# Reading the interface of a minibinder for a DUF2140 protein

A tyrosine in a short helix near the N-terminus of the target, a DUF2140 family protein from Macrococcus, touches both helices of the starting minibinder. Elsewhere, the binder's second helix lies along a largely hydrophobic surface.

Target sequence: MILSEATVSNYLPHDRDTEIYFKSNKILIHSKSKFLNQDVHASFTTTPEVYKDGVLKLKIDKVTIGKLPFSKQKLLGIVSEFGNLPEGVSLNVNQSAFYYNLGIIEHGETKLLLKEINSSDEWVFDIKIKE

Starting binder: SKEEREKKASKLSRAAAKEAVKEVEKELEKYKDKLDDEDYIALVAFLSPLTIIVISIEYLYEPVIEEIEES

This is the structural model for those sequences.
Amino acid sequence: MILSEATVSNYLPHDRDTEIYFKSNKILIHSKSKFLNQDVHASFTTTPEVYKDGVLKLKIDKVTIGKLPFSKQKLLGIVSEFGNLPEGVSLNVNQSAFYYNLGIIEHGETKLLLKEINSSDEWVFDIKIKE
Amino acid sequence: SKEEREKKASKLSRAAAKEAVKEVEKELEKYKDKLDDEDYIALVAFLSPLTIIVISIEYLYEPVIEEIEES
């Protein structure tokens, strides 16, 4: 099973306060939130890759939160200490990466296993049917 | 049809993502007094889009599997 970059991007939500794009093997995330009566613009750039079969690695390349002088290291440290990560997601602060185990996603007898994101930015899945 | 499944999945994905983000924000409120405003803002501003990505990928699986199982 092969999904194009455009198809994967179409499943990413496009809300007025959050815009997420998959472009040129990057996930670009731009969000706008109000805190203390001020608009806060945040931008994140991640590089998705297959760490091993069924495990998606999201490397955090760049983080900008308003005009705040955050280092990526400080932000990930705060996330590591206080963040409730989604199920199947772990953080490696030293590698600046999140790891999402897609193998926890089950639908009846059929399982999709992410094998590769190829040079054309297509997501390639193996299809397994439980015997 | 495939287009109908994609539209349905996209709508369900957006609804699920919004609900999940509200729950993350609610759970993080207990740390508001333990963090200065800048650190709290950074925590919420980062975890929300991460949650959205995870939910969206999860909701990608359902319509694809349904198409395979119907063929």

All structures and outcomes here are computed, with no experiment behind them. Each trial alters the working design, the best so far, and is compared with it.

## Along the second helix

Binder Ser56 touches the target's Leu12, so what does Ser56Phe do? It is expected to hurt. The ring also reaches the target's Tyr11 and Pro13, but may be too bulky for this spot.

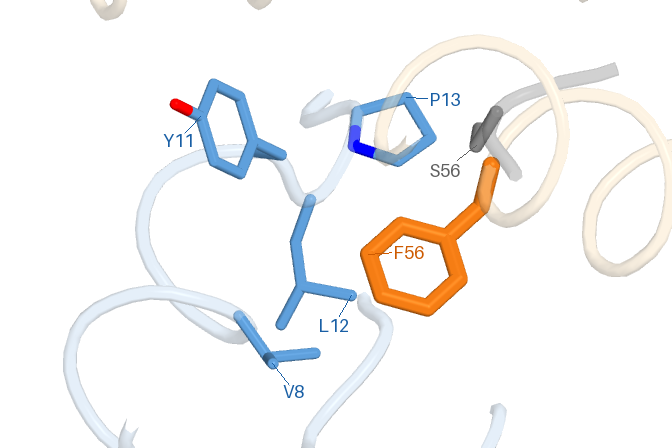
Ser56Phe near target Tyr11, Leu12 and Pro13, with the old side chain gray, the new one orange and target residues blue. Dashes in these pictures mark polar contacts in a single prediction; the text counts only contacts that most of the models share.

What about Val54Arg/Tyr61Val, when the valine meets target Pro86, Val89 and Tyr100, and the tyrosine meets Leu102, Ile105, Leu112 and Phe125? The pair is expected to hurt. Arg54 hydrogen-bonds to the target's Glu87 backbone but leaves Pro86 and Val89, while Val61 retains only Leu112 and Phe125. Lost hydrophobic contact at either position could be responsible.

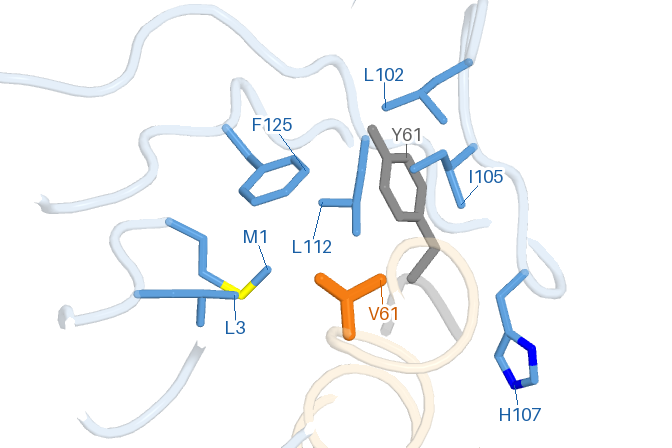
Tyr61Val among target Leu102, Ile105, Leu112 and Phe125.

How does Ile52Ser/Tyr61Val fare, trimming the same tyrosine and an isoleucine that touches target Pro13, Thr18 and Ile20? Little change is expected. Ser52 keeps only Pro13, and Val61 still meets the target's Ile105, Leu112 and Phe125. Valine seems tolerable here, which casts suspicion on Arg54 in the previous trial.

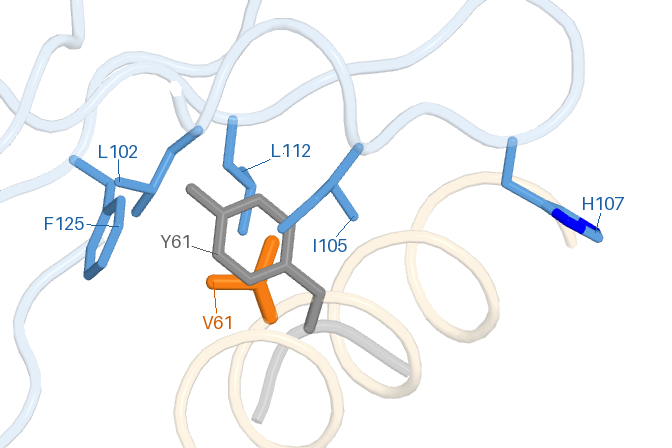
Tyr61Val beside target Ile105, Leu112 and Phe125.

Binder Leu50 rests on target Phe98 and Glu62 on His107; what follows from Leu50Lys/Glu62His? This is expected to hurt badly, and no reliable complex is modelled. Burying a lysine's charge is a plausible cause, though the histidine may contribute.

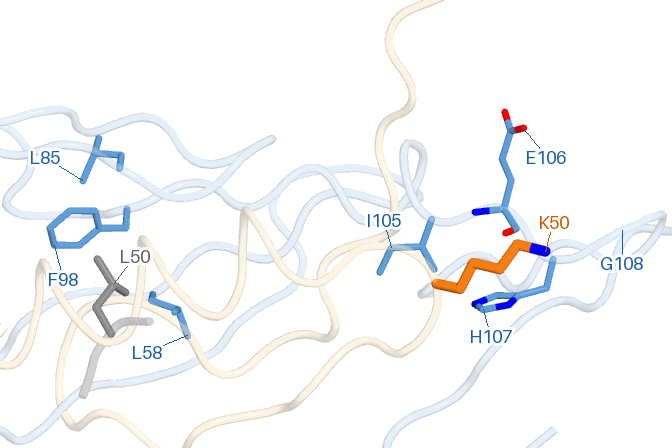
Leu50Lys overlaid on the earlier pose, with target Leu58, Leu85 and Phe98.

What happens with Pro49Glu, replacing a proline that lies against target Ile29 and Phe44? It is expected to help, and joins the working design. The glutamate keeps both contacts, reaches the target's Ala42, and hydrogen-bonds to the side chain and backbone of Ser31. Those bonds probably offset the cost of tucking in a polar group, and removing proline may steady the helix.

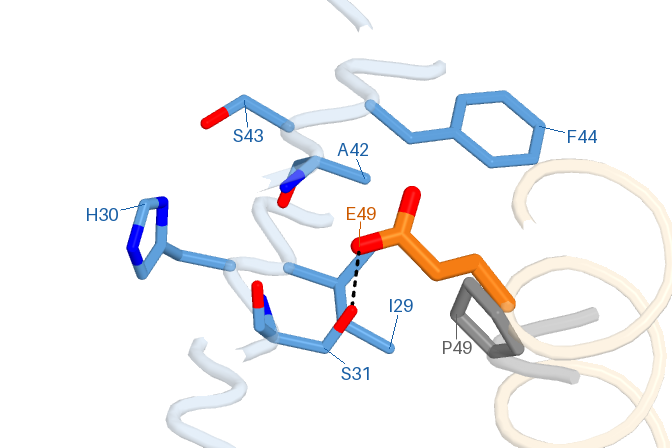
Pro49Glu with target Ile29, Ser31, Ala42 and Phe44.

Where does Leu47Gln/Leu60Phe lead, given that Leu47 touches target Gly83 while Leu60 meets Val8, Tyr11 and Trp123? It is expected to hurt severely, leaving no trustworthy binding arrangement. Either added polarity at 47 or crowding at 60 could explain this.

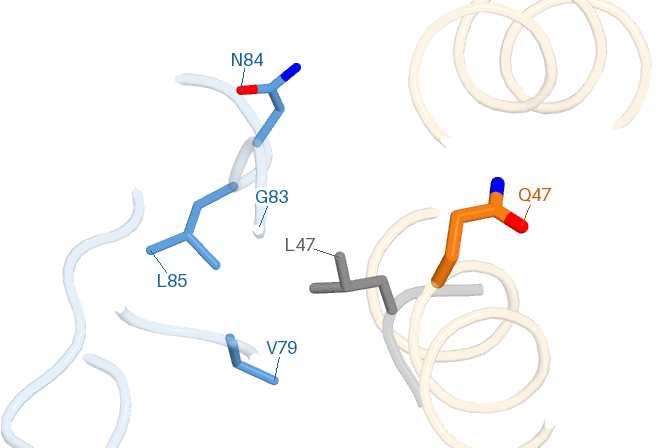
Leu47Gln overlaid on the earlier pose, near target Val79, Gly83 and Asn84.

## The rim and the hydrophobic pockets

Binder Glu27 grazes target Asn84, and Asp37 touches Leu36; what is the effect of Glu27Asn/Asp37Glu? The prediction stays about level, so the working design stands. Glu37 adds a hydrogen bond to the target's Gln38, but such a bond at the rim probably competes with water.

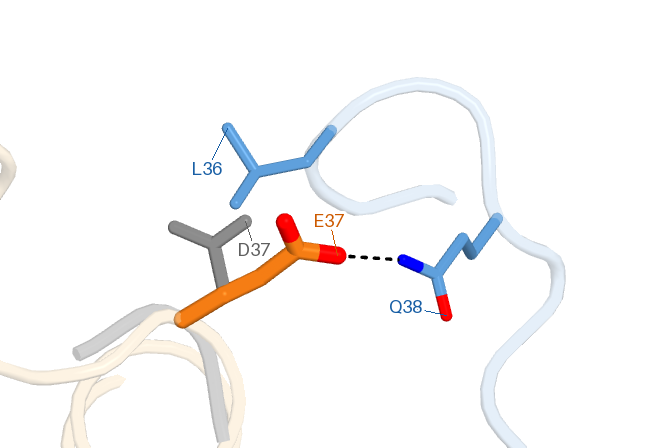
Asp37Glu beside target Leu36 and Gln38.

What comes of Ser10Arg/Val54Leu, where the serine hydrogen-bonds to the target's Leu12 backbone and the valine sits against Pro86, Val89 and Tyr100? The pair is expected to help, and both are kept. Arg10 lies along target Asn10, Tyr11 and Leu12, bonding to the Asn10 backbone. Leu54 keeps the valine's partners and may fill their pocket better. Neither substitution can be credited alone.

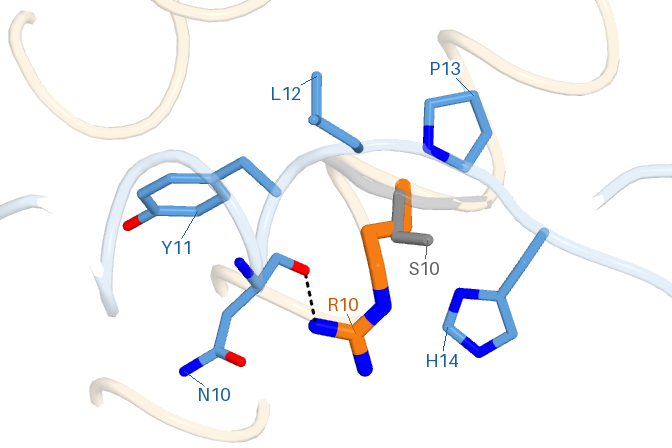
Ser10Arg along target Asn10, Tyr11 and Leu12.

With those same contacts at stake, how does Arg10Val/Leu54Glu do? It is expected to hurt greatly, and the binder cannot be placed with confidence. Valine cannot make the arginine's side-chain hydrogen bonds, while glutamate brings charge to a nonpolar pocket. Both charged residues tried at 54 appear in poorer designs, although always with a second substitution.

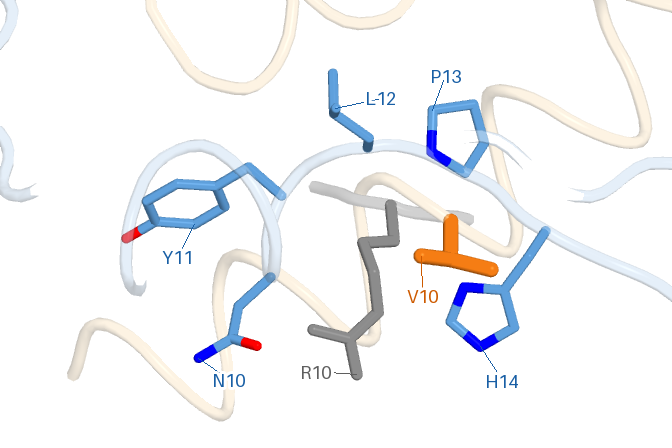
Arg10Val overlaid on the earlier pose, beside target Asn10, Tyr11 and Leu12.

Binder Phe46 nestles among target Phe44, Ile60, Leu75, Val79 and Phe98, and Pro63 touches Tyr11; what does Phe46Gln/Pro63Val bring? It is expected to hurt sharply, with no dependable pose emerging. A polar amide is probably a poor replacement for a ring in this oily pocket, though Val63 may share the blame.

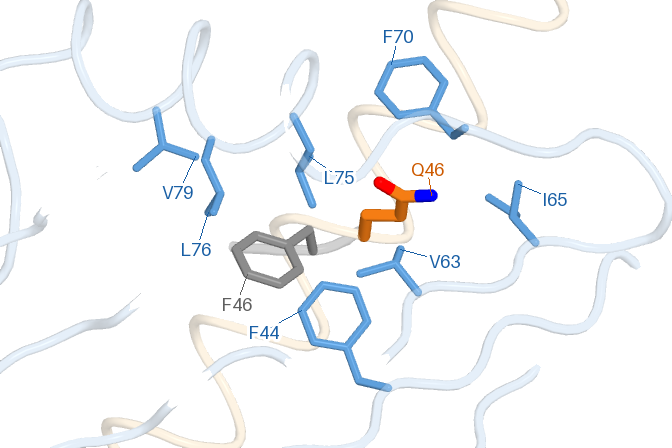
Phe46Gln with target Phe44, Val63, Leu75 and Val79.

What does Glu6Gln do to a residue resting on the target's Tyr11? No real difference is expected, and it is set aside. Glutamine keeps the contact, suggesting that the charge matters little.

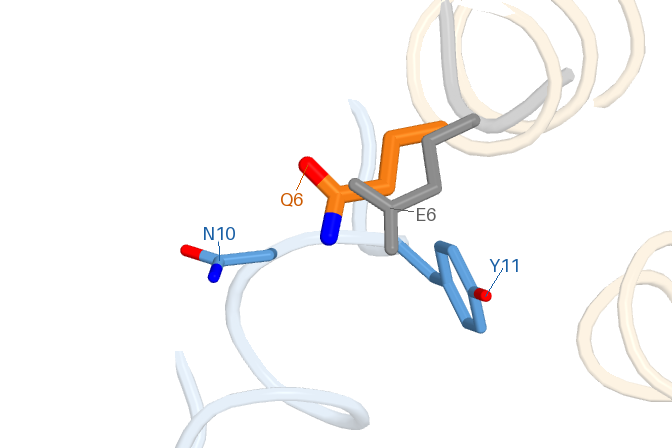
Glu6Gln next to target Asn10 and Tyr11.

How about Leu28Phe/Glu67Ala, when the leucine brushes target Phe82 and Asn84 and the glutamate lies on Met1? Together they are expected to hurt. Phe28 settles against the target's Gly83 and Asn84, while Ala67 nearly loses Met1. The ring's backbone-rich, polar surroundings may not repay that loss.

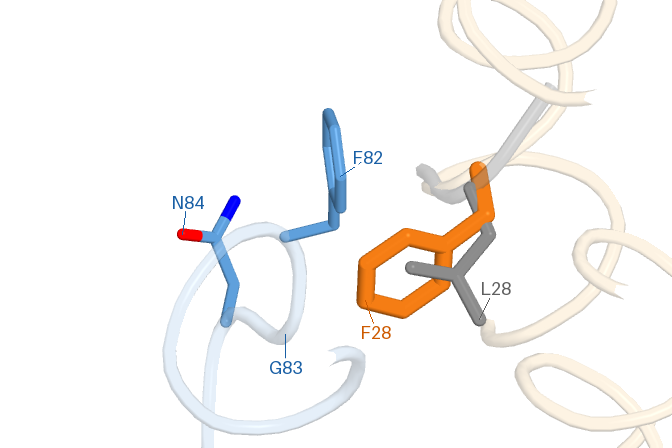
Leu28Phe beside target Phe82, Gly83 and Asn84.

## The strands and their flanking loops

Binder Lys2 skims target Thr7, and Glu49 bonds to Ser31 beside Ile29, Ala42 and Phe44; where does Lys2Leu/Glu49Thr land? It is expected to make little difference and is not adopted. Leu2 remains peripheral. Thr49 keeps the target's Ile29, Phe44 and a hydrogen bond to Ser31, suggesting that a polar partner matters more than a negative charge.

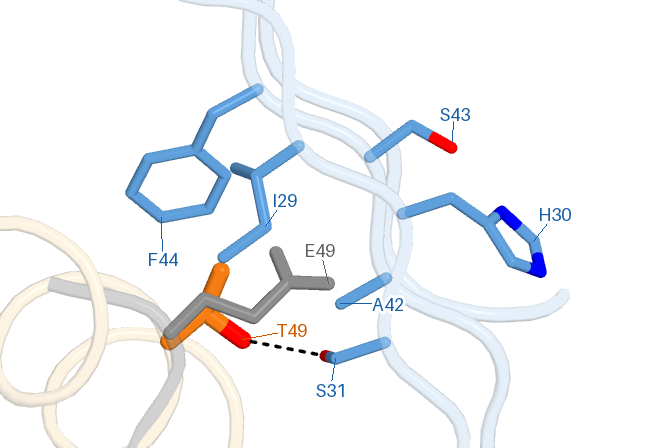
Glu49Thr with target Ile29, Ser31, Ala42 and Phe44.

What results from Glu6Gln/Val64Leu, with the glutamate on target Tyr11 and the valine against Met1, Leu3, Leu112 and Phe125? This is expected to help, and both enter the working design. Gln6 stays on Tyr11, while Leu64 keeps the valine's partners and also reaches that tyrosine. Since Glu6Gln alone changed little, the longer leucine probably supplies the gain.

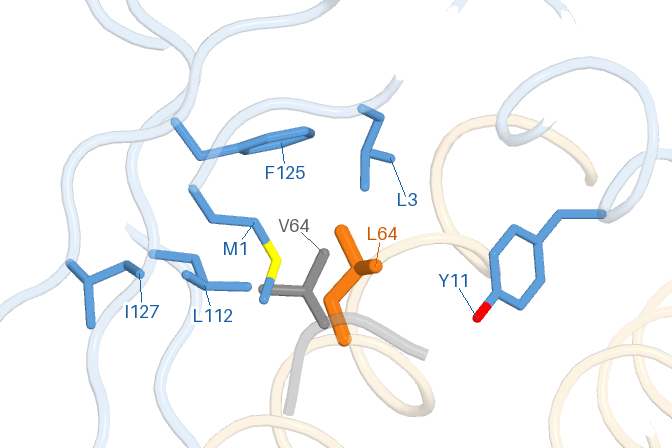
Val64Leu among target Met1, Leu3, Tyr11, Leu112 and Phe125.

Binder Ile41 touches target Phe35, Leu36, Val40 and Leu68, while Phe46 fills the pocket around Phe44 and Phe98; what does Ile41Phe/Phe46Ile do? The swap is expected to hurt. Phe41 trades the target's Leu36 and Leu68 for Lys34 and Ile65. Ile46 retains Leu75 and Val79 but loses both aromatic partners, so hydrophobicity without enough reach may fall short.

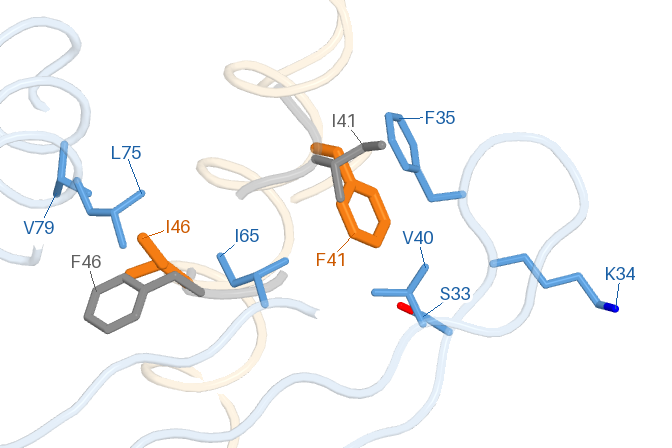
Ile41Phe/Phe46Ile with target Lys34, Phe35, Val40, Ile65, Leu75 and Val79.

What does Leu47Gln do alone, now that this leucine touches target Val79? It is expected to be roughly neutral, and the working design stays. Gln47 moves to the target's Gly83 and Asn84, hydrogen-bonding to the Asn84 backbone. This tolerance points to Leu60Phe as the earlier pair's problem, although the design has since changed.

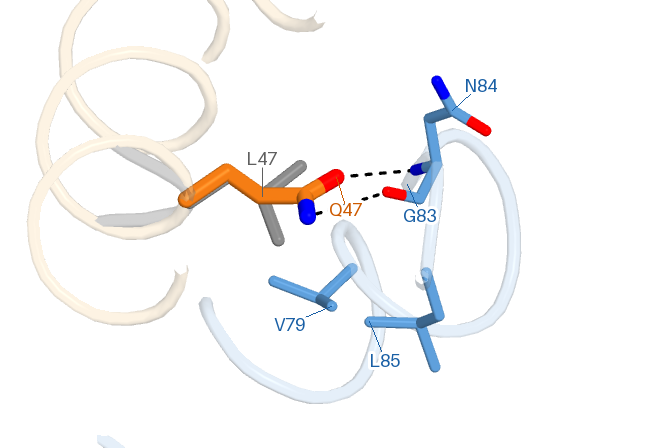
Leu47Gln near target Val79, Gly83 and Asn84.

## What the target wants

The best design carries Glu6Gln/Ser10Arg/Pro49Glu/Val54Leu/Val64Leu, and its confidently modelled interface is predicted to be far better than the starting one.

Final binder: SKEERQKKARKLSRAAAKEAVKEVEKELEKYKDKLDDEDYIALVAFLSELTIILISIEYLYEPLIEEIEES

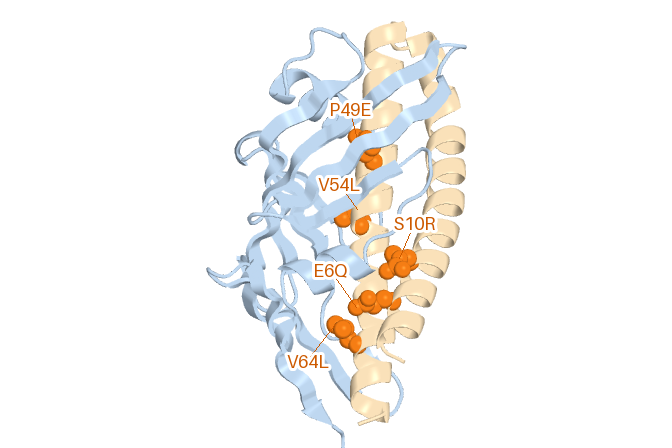
The final complex, with the target pale blue, the binder pale orange and side chains that differ from the start as orange spheres.

The predictions favor a hydrophobic face on the binder's second helix: phenylalanine at 46 for the pocket around target Phe44 and Phe98, leucine at 50 beside it, leucine at 54 against Pro86, Val89 and Tyr100, and leucines at 60 and 64 near Tyr11. Binder position 49 suits a hydrogen-bonding partner for target Ser31, and arginine at 10 fits along the backbone around target Asn10. Binder positions 6, 47, 52 and 61 appear more forgiving.

The predictions disfavor a large ring at binder position 56 and probably 60, charge at 50 or 54, and a smaller or polar residue at 46. Most of these cautions come from paired substitutions and remain inferences.